# A helical minibinder for the chi subunit of Vibrio DNA polymerase III

Target sequence: MTVVTFYVLQDDSPQSSDAGFEEYVLFLLGHFASQNAKIYLNCADKSHAHRWDDKLFAQNATHFIAHNLIGEGPRYGSPLEIGHEGLKPSFNRNLVININLENSETIFARSASQVIEFVPCSEKQKQAARERFKRYREAGAEVQTVNVDTSH

Starting binder sequence: MRLYKIYRFAFRQYLAMLDFLIREYAKSTDPEEREMIEKDIEEVYEKAEEAAEKLVEILEEAER

Folding the sequences together gives this model.
């Protein structure tokens, strides 16, 4: 059974901006990596995935997470695999974090035991999130929501 | 020195991946999975050695 949690971003919060959202995703990656999660980060496309690979490299001194782009890691797996829309996790993952906010057609109901999705603030992205919520329910996943704490 | 930071990062990554793979090997009971992890450990170990050699080269060059 897959549990899908939609993290609802608050209007006018730090996390509602592009930079604030990215810092929040970095926080989540660090948090779950410290709990030994096997994480798959789903980006929108190859360019987006490479930007995240670079971002993790640039911040390694203070927020080190061993990671690899999909296809470049060990055959068994790694702590953090970075892929993008149209791909699937290479191996068993216990956590998927989806940051493809607009045109994500992949659902991860069989890809991990836990999936993190986001409800962003723009109407287009909110609508994309509502469609994904429906698709996860139709696939039989347990779907829940949480409001992102604005105090961070 | 930018090359130093690149290889230091790579070395640290490979060591972390070795730790991960060894811990997963210890938990695995599937013979096929264990064989895959053993091969991965060997390959990652070789990459760690290569990164360490590059770090030594960079440090020795900087001392000239």
């Amino acid at each position: 059974m897959t549990v899908v949690t939609f993290y609802v971003l608050q209007d006018d919060s730090p996390q509602s901006s592009d930079a604030g959202f990215e810092e929040y995703v970095l926080f989540l990656l660090g948090h779950f990596a410290s709990q030994n999660a096997k994480i798959y980060l789903n980006c929108a496309d190859k360019s987006h995935a490479h930007r995240w690979d670079d971002k993790l490299f640039a911040q390694n001194a203070t927020h080190f997470i061993a990671h690899n782009l999909i296809g470049e890691g060990p055959r068994y797996g790694s702590p953090l695999e970075i892929g993008h829309e149209g791909l699937k996790p290479s191996f068993n993952r216990n956590l998927v974090i989806n940051i493809n906010l607009e045109n994500s057609e992949t659902i991860f109901a069989r890809s991990a035991s836990q999936v993190i999705e986001f409800v962003p603030c723009s109407e287009k992205q909110k609508q994309a999130a509502r469609e994904r919520f429906k698709r996860y329910r139709e696939a039989g996943a347990e779907v829940q929501t949480v409001n992102v704490d604005t105090s961070h | 020195m930018r090359l130093y930071k690149i290889y230091r990062f790579a070395f640290r990554q490979y060591l972390a991946m070795l730790d991960f793979l060894i811990r997963e090997y210890a938990k695995s009971t599937d013979p096929e999975e264990r064989e895959m992890i053993e091969k991965d450990i060997e390959e990652v170990y070789e990459k760690a050695e290569e990164a360490a050699e590059k770090l030594v080269e960079i440090l020795e060059e900087a001392e000239r």

The target is the chi subunit of Vibrio DNA polymerase III, and our 64-residue binder sits on a site made mostly of loops. Binder helix 1 runs from the target's Phe57 and Phe64, across His67 and Asn68 on a strand, to Lys38. Helix 2 joins it around the target loop spanning Gly73 to Pro79, which presents Pro74, Arg75 and Tyr76. All the structures and binding outcomes here are computed predictions, not measurements.

Each design is made from the current lead and compared with it, beginning with the starting sequence.

## Helix 2 against the Pro74–Tyr76 loop

The D40Y design is predicted to perform far worse against the target than the current lead. Binder Asp40, on helix 2, rests against target Pro74 and Arg75, hydrogen-bonds to the backbone of Arg75 and Tyr76, and forms a salt bridge with Arg75. The tyrosine variant cannot be placed reliably, probably because a bulky, neutral ring cannot stand in for that compact carboxylate.

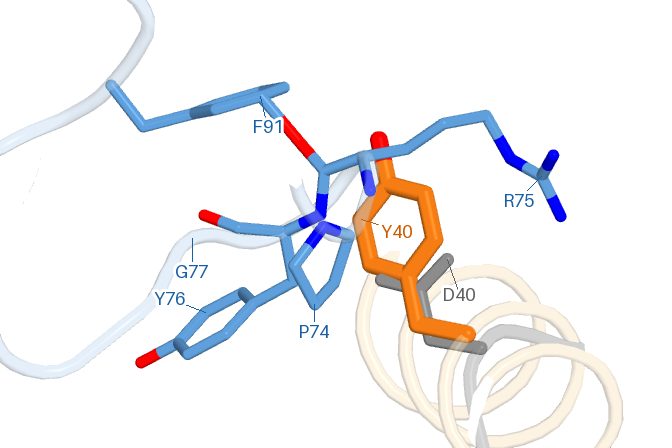
D40Y laid onto the lead's pose near target Pro74, Arg75 and Tyr76, with the old side chain gray, the new one orange and target residues blue. Dashes in these pictures mark polar contacts in a single prediction; a bond that most other predictions lack is treated as absent in the text.

With I37S, the modelled grip on the target loosens. Binder Ile37, also on helix 2, lies against target Tyr76, which serine hardly reaches. Binder Phe20 loses its packing against that ring and Glu24 its hydrogen bond to it, although binder Gln13 gains a hydrogen bond to target His67. Nonpolar bulk here seems to help seat the tyrosine.

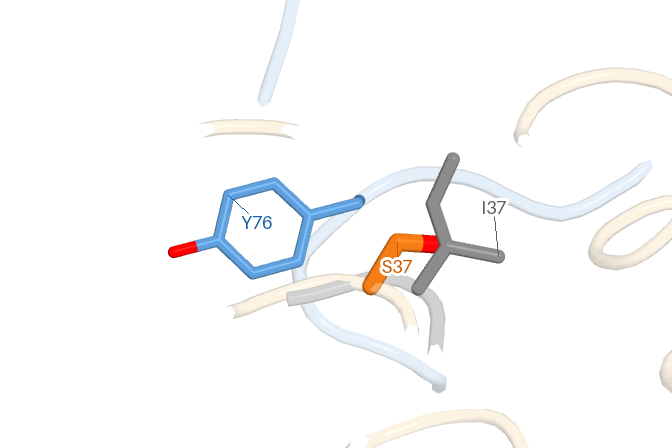
I37S beside target Tyr76.

Owing to D40Q, the predicted complex weakens sharply, and no dependable binding arrangement emerges. Glutamine can still make hydrogen bonds, but it is longer than aspartate and uncharged, so polarity alone apparently does not satisfy target Arg75 and the adjoining backbone.

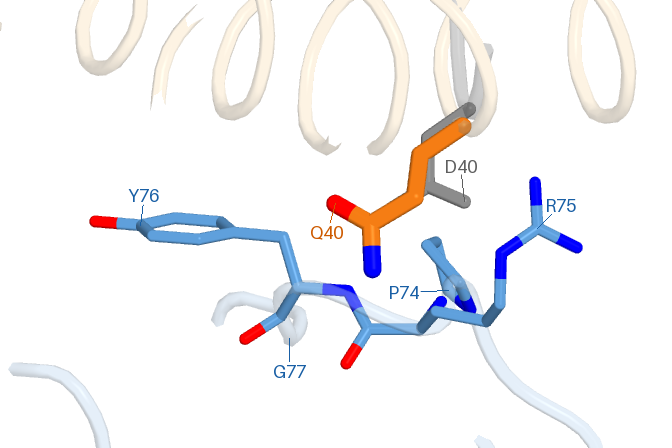
D40Q laid onto the lead's pose, with target Pro74, Arg75, Tyr76 and Gly77.

The K5R/D40L design is expected to bind far worse than the current lead, and its placement is uncertain. Binder Lys5, on helix 1, only grazes target Phe57 in the lead, whereas leucine at 40 gives up all of aspartate's polar chemistry. I suspect D40L, though K5R is never tested alone.

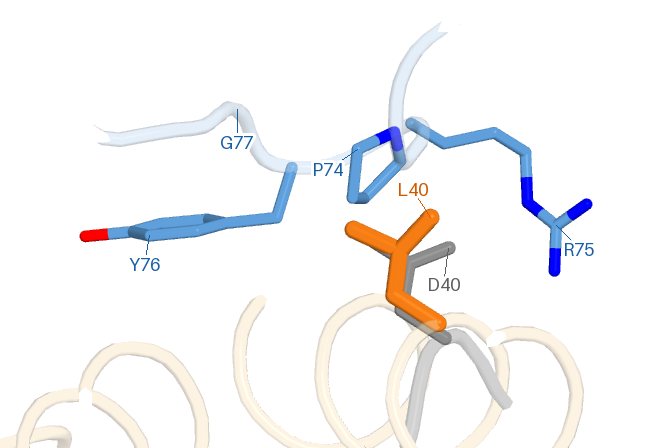
D40L laid onto the lead's pose, with target Pro74, Arg75, Tyr76 and Gly77.

## Both helices around Tyr76, Lys38 and His67

With E24L, the computed grip loosens. Binder Glu24, on helix 1, forms a salt bridge with target Lys38 and both hydrogen-bonds to and leans on Tyr76. Leucine merely brushes target Lys38 and Gly77. Nearby contacts reshuffle: binder Phe20 and Leu21 come off the tyrosine, while binder Glu33 gains a hydrogen bond to it. The gains apparently do not repay the lost acid.

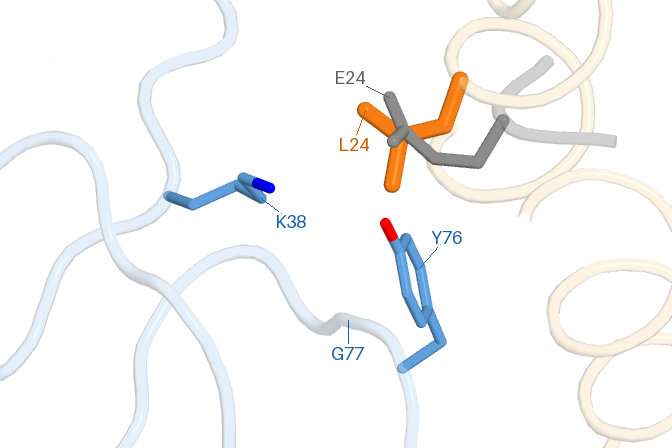
E24L among target Lys38, Tyr76 and Gly77.

Under Q13R/D40M, the modelled complex weakens greatly and has no trustworthy geometry. In the lead, Gln13 on binder helix 1 touches target Phe64 and Ala66 and hydrogen-bonds to the His67 backbone. Losing binder Asp40 could account for the whole result, so we learn little about arginine at 13.

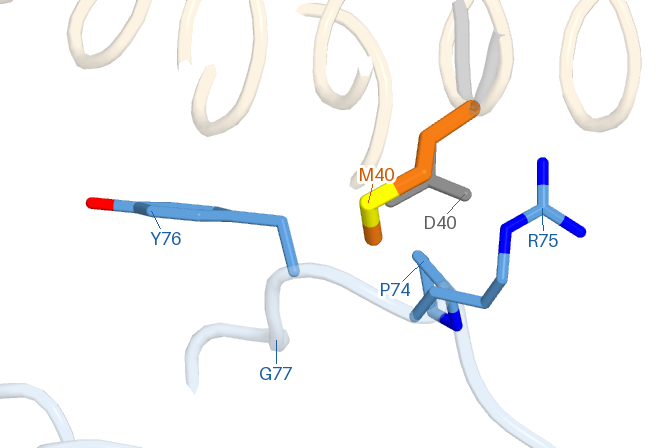
D40M laid onto the lead's pose, with target Pro74, Arg75, Tyr76 and Gly77.

The L21M/E33K design is predicted to perform worse than the current lead. On binder helix 1, Leu21 contacts target Pro74 and Tyr76, and methionine keeps only the proline. On helix 2, lysine at 33 still lies against target Tyr76, as glutamate does. Among other shifts, binder Glu43 loses its salt bridge to target Arg75. Either edit could be responsible.

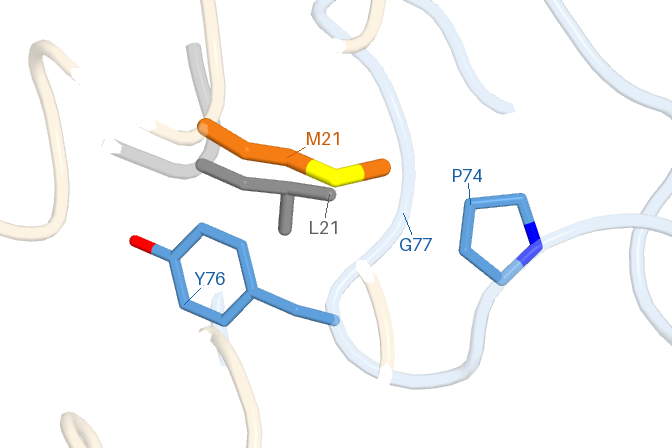
L21M beside target Pro74, Tyr76 and Gly77.

With E33N, the predicted grip neither tightens nor loosens appreciably, and the lead stays as it is. The shorter asparagine all but loses contact with target Tyr76, suggesting that neither the packing nor the charge of binder Glu33 contributes much.

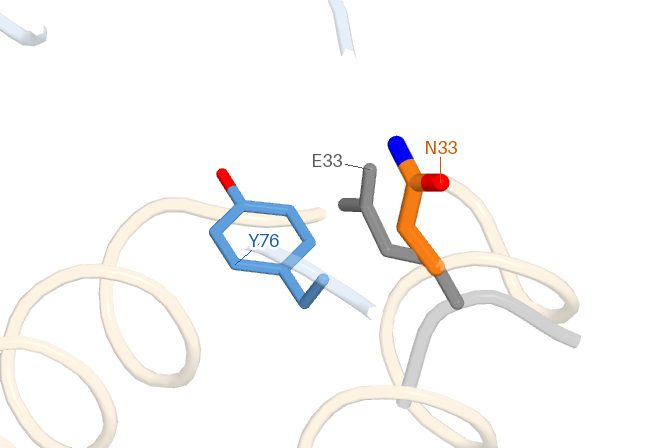
E33N beside target Tyr76.

Owing to M36R, the computed complex becomes much weaker. Binder Met36, on helix 2, nestles against target Arg75, Tyr76 and Phe91. Arginine would bring a positive charge beside target Arg75, so repulsion is plausible, but the variant has no reliable placement in which to check that.

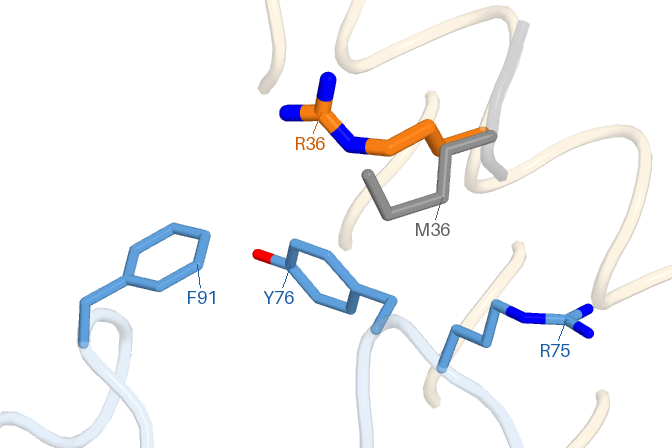
M36R with target Arg75, Tyr76 and Phe91.

The Q13S/E24D design is expected to bind far worse than the current lead, with no convincing docked arrangement. Both edits shorten polar side chains. Serine may fall short of the target's His67 backbone, and aspartate, despite keeping the charge, may not reach target Lys38 and Tyr76. Their effects cannot be separated.

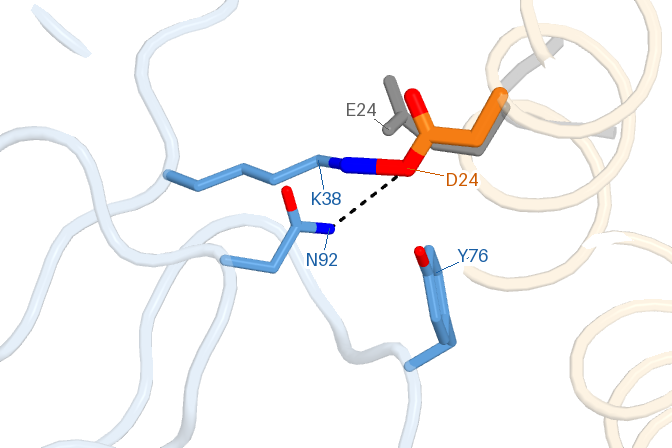
E24D with target Lys38, Tyr76 and Asn92.

## The His67 strand and the neighbouring loop

With M17W, the modelled grip tightens, and this design becomes the current lead. Binder Met17, midway along helix 1, contacts target His67, Asn68 and Pro74, while tryptophan covers Asn68, Gly73 and Pro74. Its broad, rigid ring probably suits the proline and the accessible backbone at glycine. M17W is carried forward.

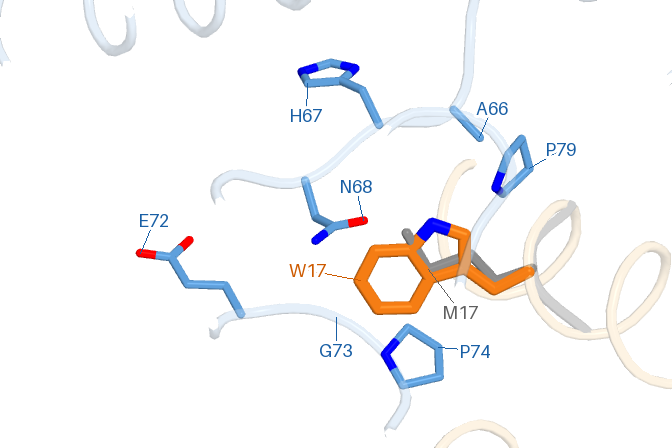
M17W with target His67, Asn68, Gly73 and Pro74.

Owing to D40A, the predicted complex weakens severely. Alanine makes only glancing contact with target Pro74, Arg75 and Tyr76, and the salt bridge and backbone hydrogen bonds vanish. Binder Met36 and Val44 pick up packing against target Phe91 and Pro74, respectively, without rescuing it. Since even a small residue fails, crowding alone is unlikely to explain this position's sensitivity.

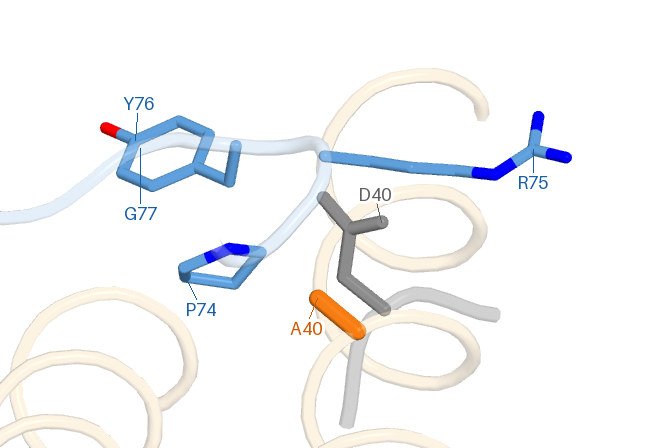
D40A beside target Pro74, Arg75, Tyr76 and Gly77.

The Q13W design is computed to perform far worse than the current lead. Tryptophan keeps the glutamine's contacts with target Ala66 and His67 and adds Phe57 and Phe64, but it forfeits the hydrogen bond to the His67 backbone. That bond, or the fit of a slimmer side chain, seems to matter more than the extra surface.

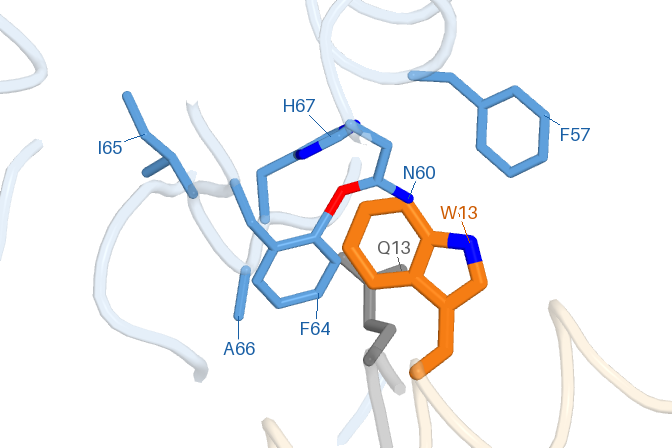
Q13W among target Phe57, Phe64, Ala66 and His67.

## The Tyr76 loop and the Phe57 edge

With I37Y, the predicted grip loosens dramatically. The new ring still contacts target Tyr76, as isoleucine does, but binder Phe20 and Leu21 no longer do, and binder Gln13 loses packing against target His67. I read this as an oversized residue displacing its neighbours.

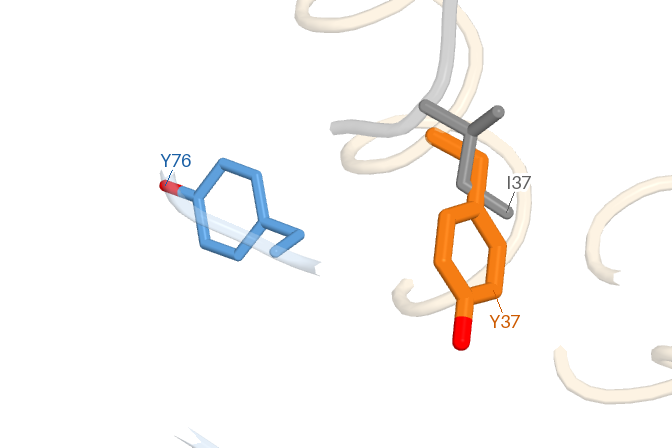
I37Y beside target Tyr76.

Owing to D40S, the modelled complex is far weaker. Serine touches target Tyr76 and keeps the hydrogen bond to its backbone, but loses the aspartate's hold on Pro74 and Arg75, salt bridge included. Preserving part of the network is apparently not enough.

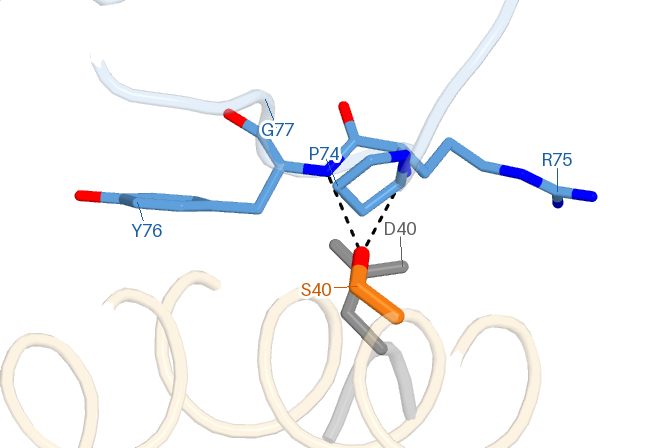
D40S beside target Pro74, Arg75, Tyr76 and Gly77.

The I37L design is predicted to bind better than the current lead and takes its place, carrying M17W along. Leucine and isoleucine both lie against target Tyr76, so the contacts do not explain the gain. With serine and tyrosine both worse, a medium aliphatic residue seems preferred, and leucine's branching may simply fit more comfortably.

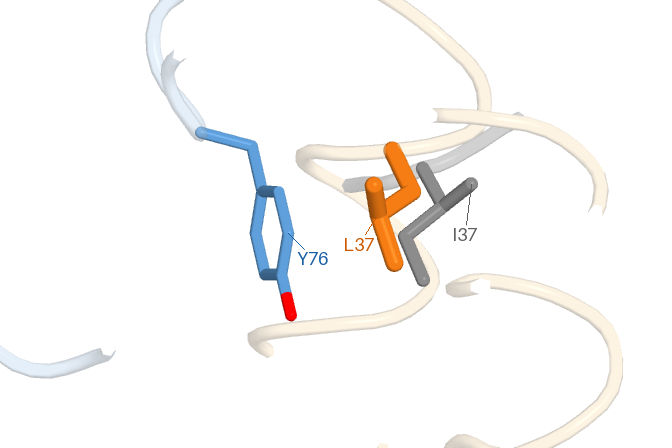
I37L beside target Tyr76.

With F9N/M36I, the computed grip tightens, and both edits join the lead. On binder helix 1, Phe9 by now contacts only target Phe57; asparagine keeps that contact and adds a hydrogen bond to its backbone. Isoleucine at 36 meets target Arg75 and Tyr76, just as methionine does in the preceding lead. The new bond is a tempting explanation, but neither edit is tested alone.

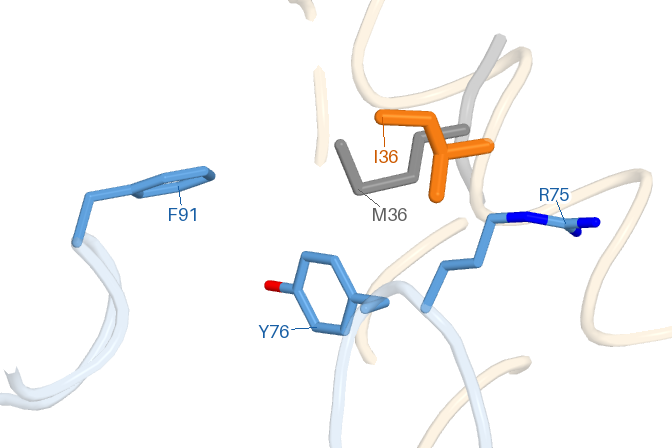
M36I with target Arg75, Tyr76 and Phe91.

## The whole interface

The best design overall is F9N/M17W/M36I/I37L, which is predicted to bind far better than the start. In its confidently modelled interface, binder Trp17 also hydrogen-bonds to the backbone of target His67, and binder Arg12 to that of target Phe57 and Gln59.

Final binder sequence: MRLYKIYRNAFRQYLAWLDFLIREYAKSTDPEEREILEKDIEEVYEKAEEAAEKLVEILEEAER

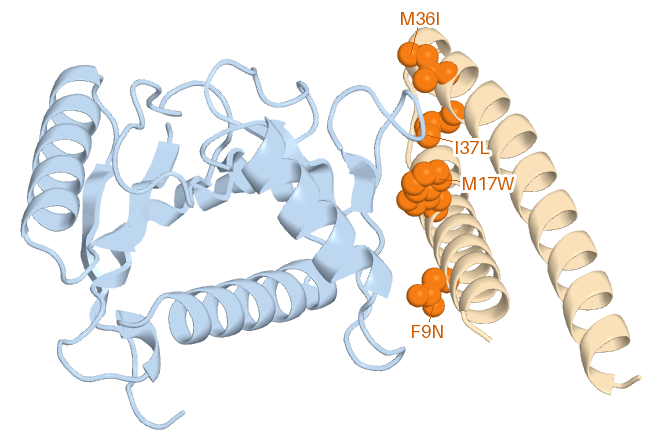
The final complex, with the target pale blue, the binder pale orange and the side chains that differ from the start as orange spheres.

Above all, the predictions favor aspartate at binder position 40, where a short acid can pair with target Arg75 and engage the loop backbone. Every replacement tried, whether small, polar or bulky, appears in a far worse design. They also favor keeping binder Gln13 for the target's His67 backbone and binder Glu24 for target Lys38 and Tyr76.

Around target Tyr76, the models prefer a snug nonpolar surround from binder Phe20, Leu21 and Leu37, with isoleucine or methionine at 36. Tryptophan at binder position 17 suits target Gly73 and Pro74. Asparagine is tolerated at binder position 33 and, at least alongside M36I, works well at 9. The predictions argue against arginine at 36, a very small or aromatic residue at 37, shortening 13 and 24 together, and trading the polar anchors for hydrophobic bulk.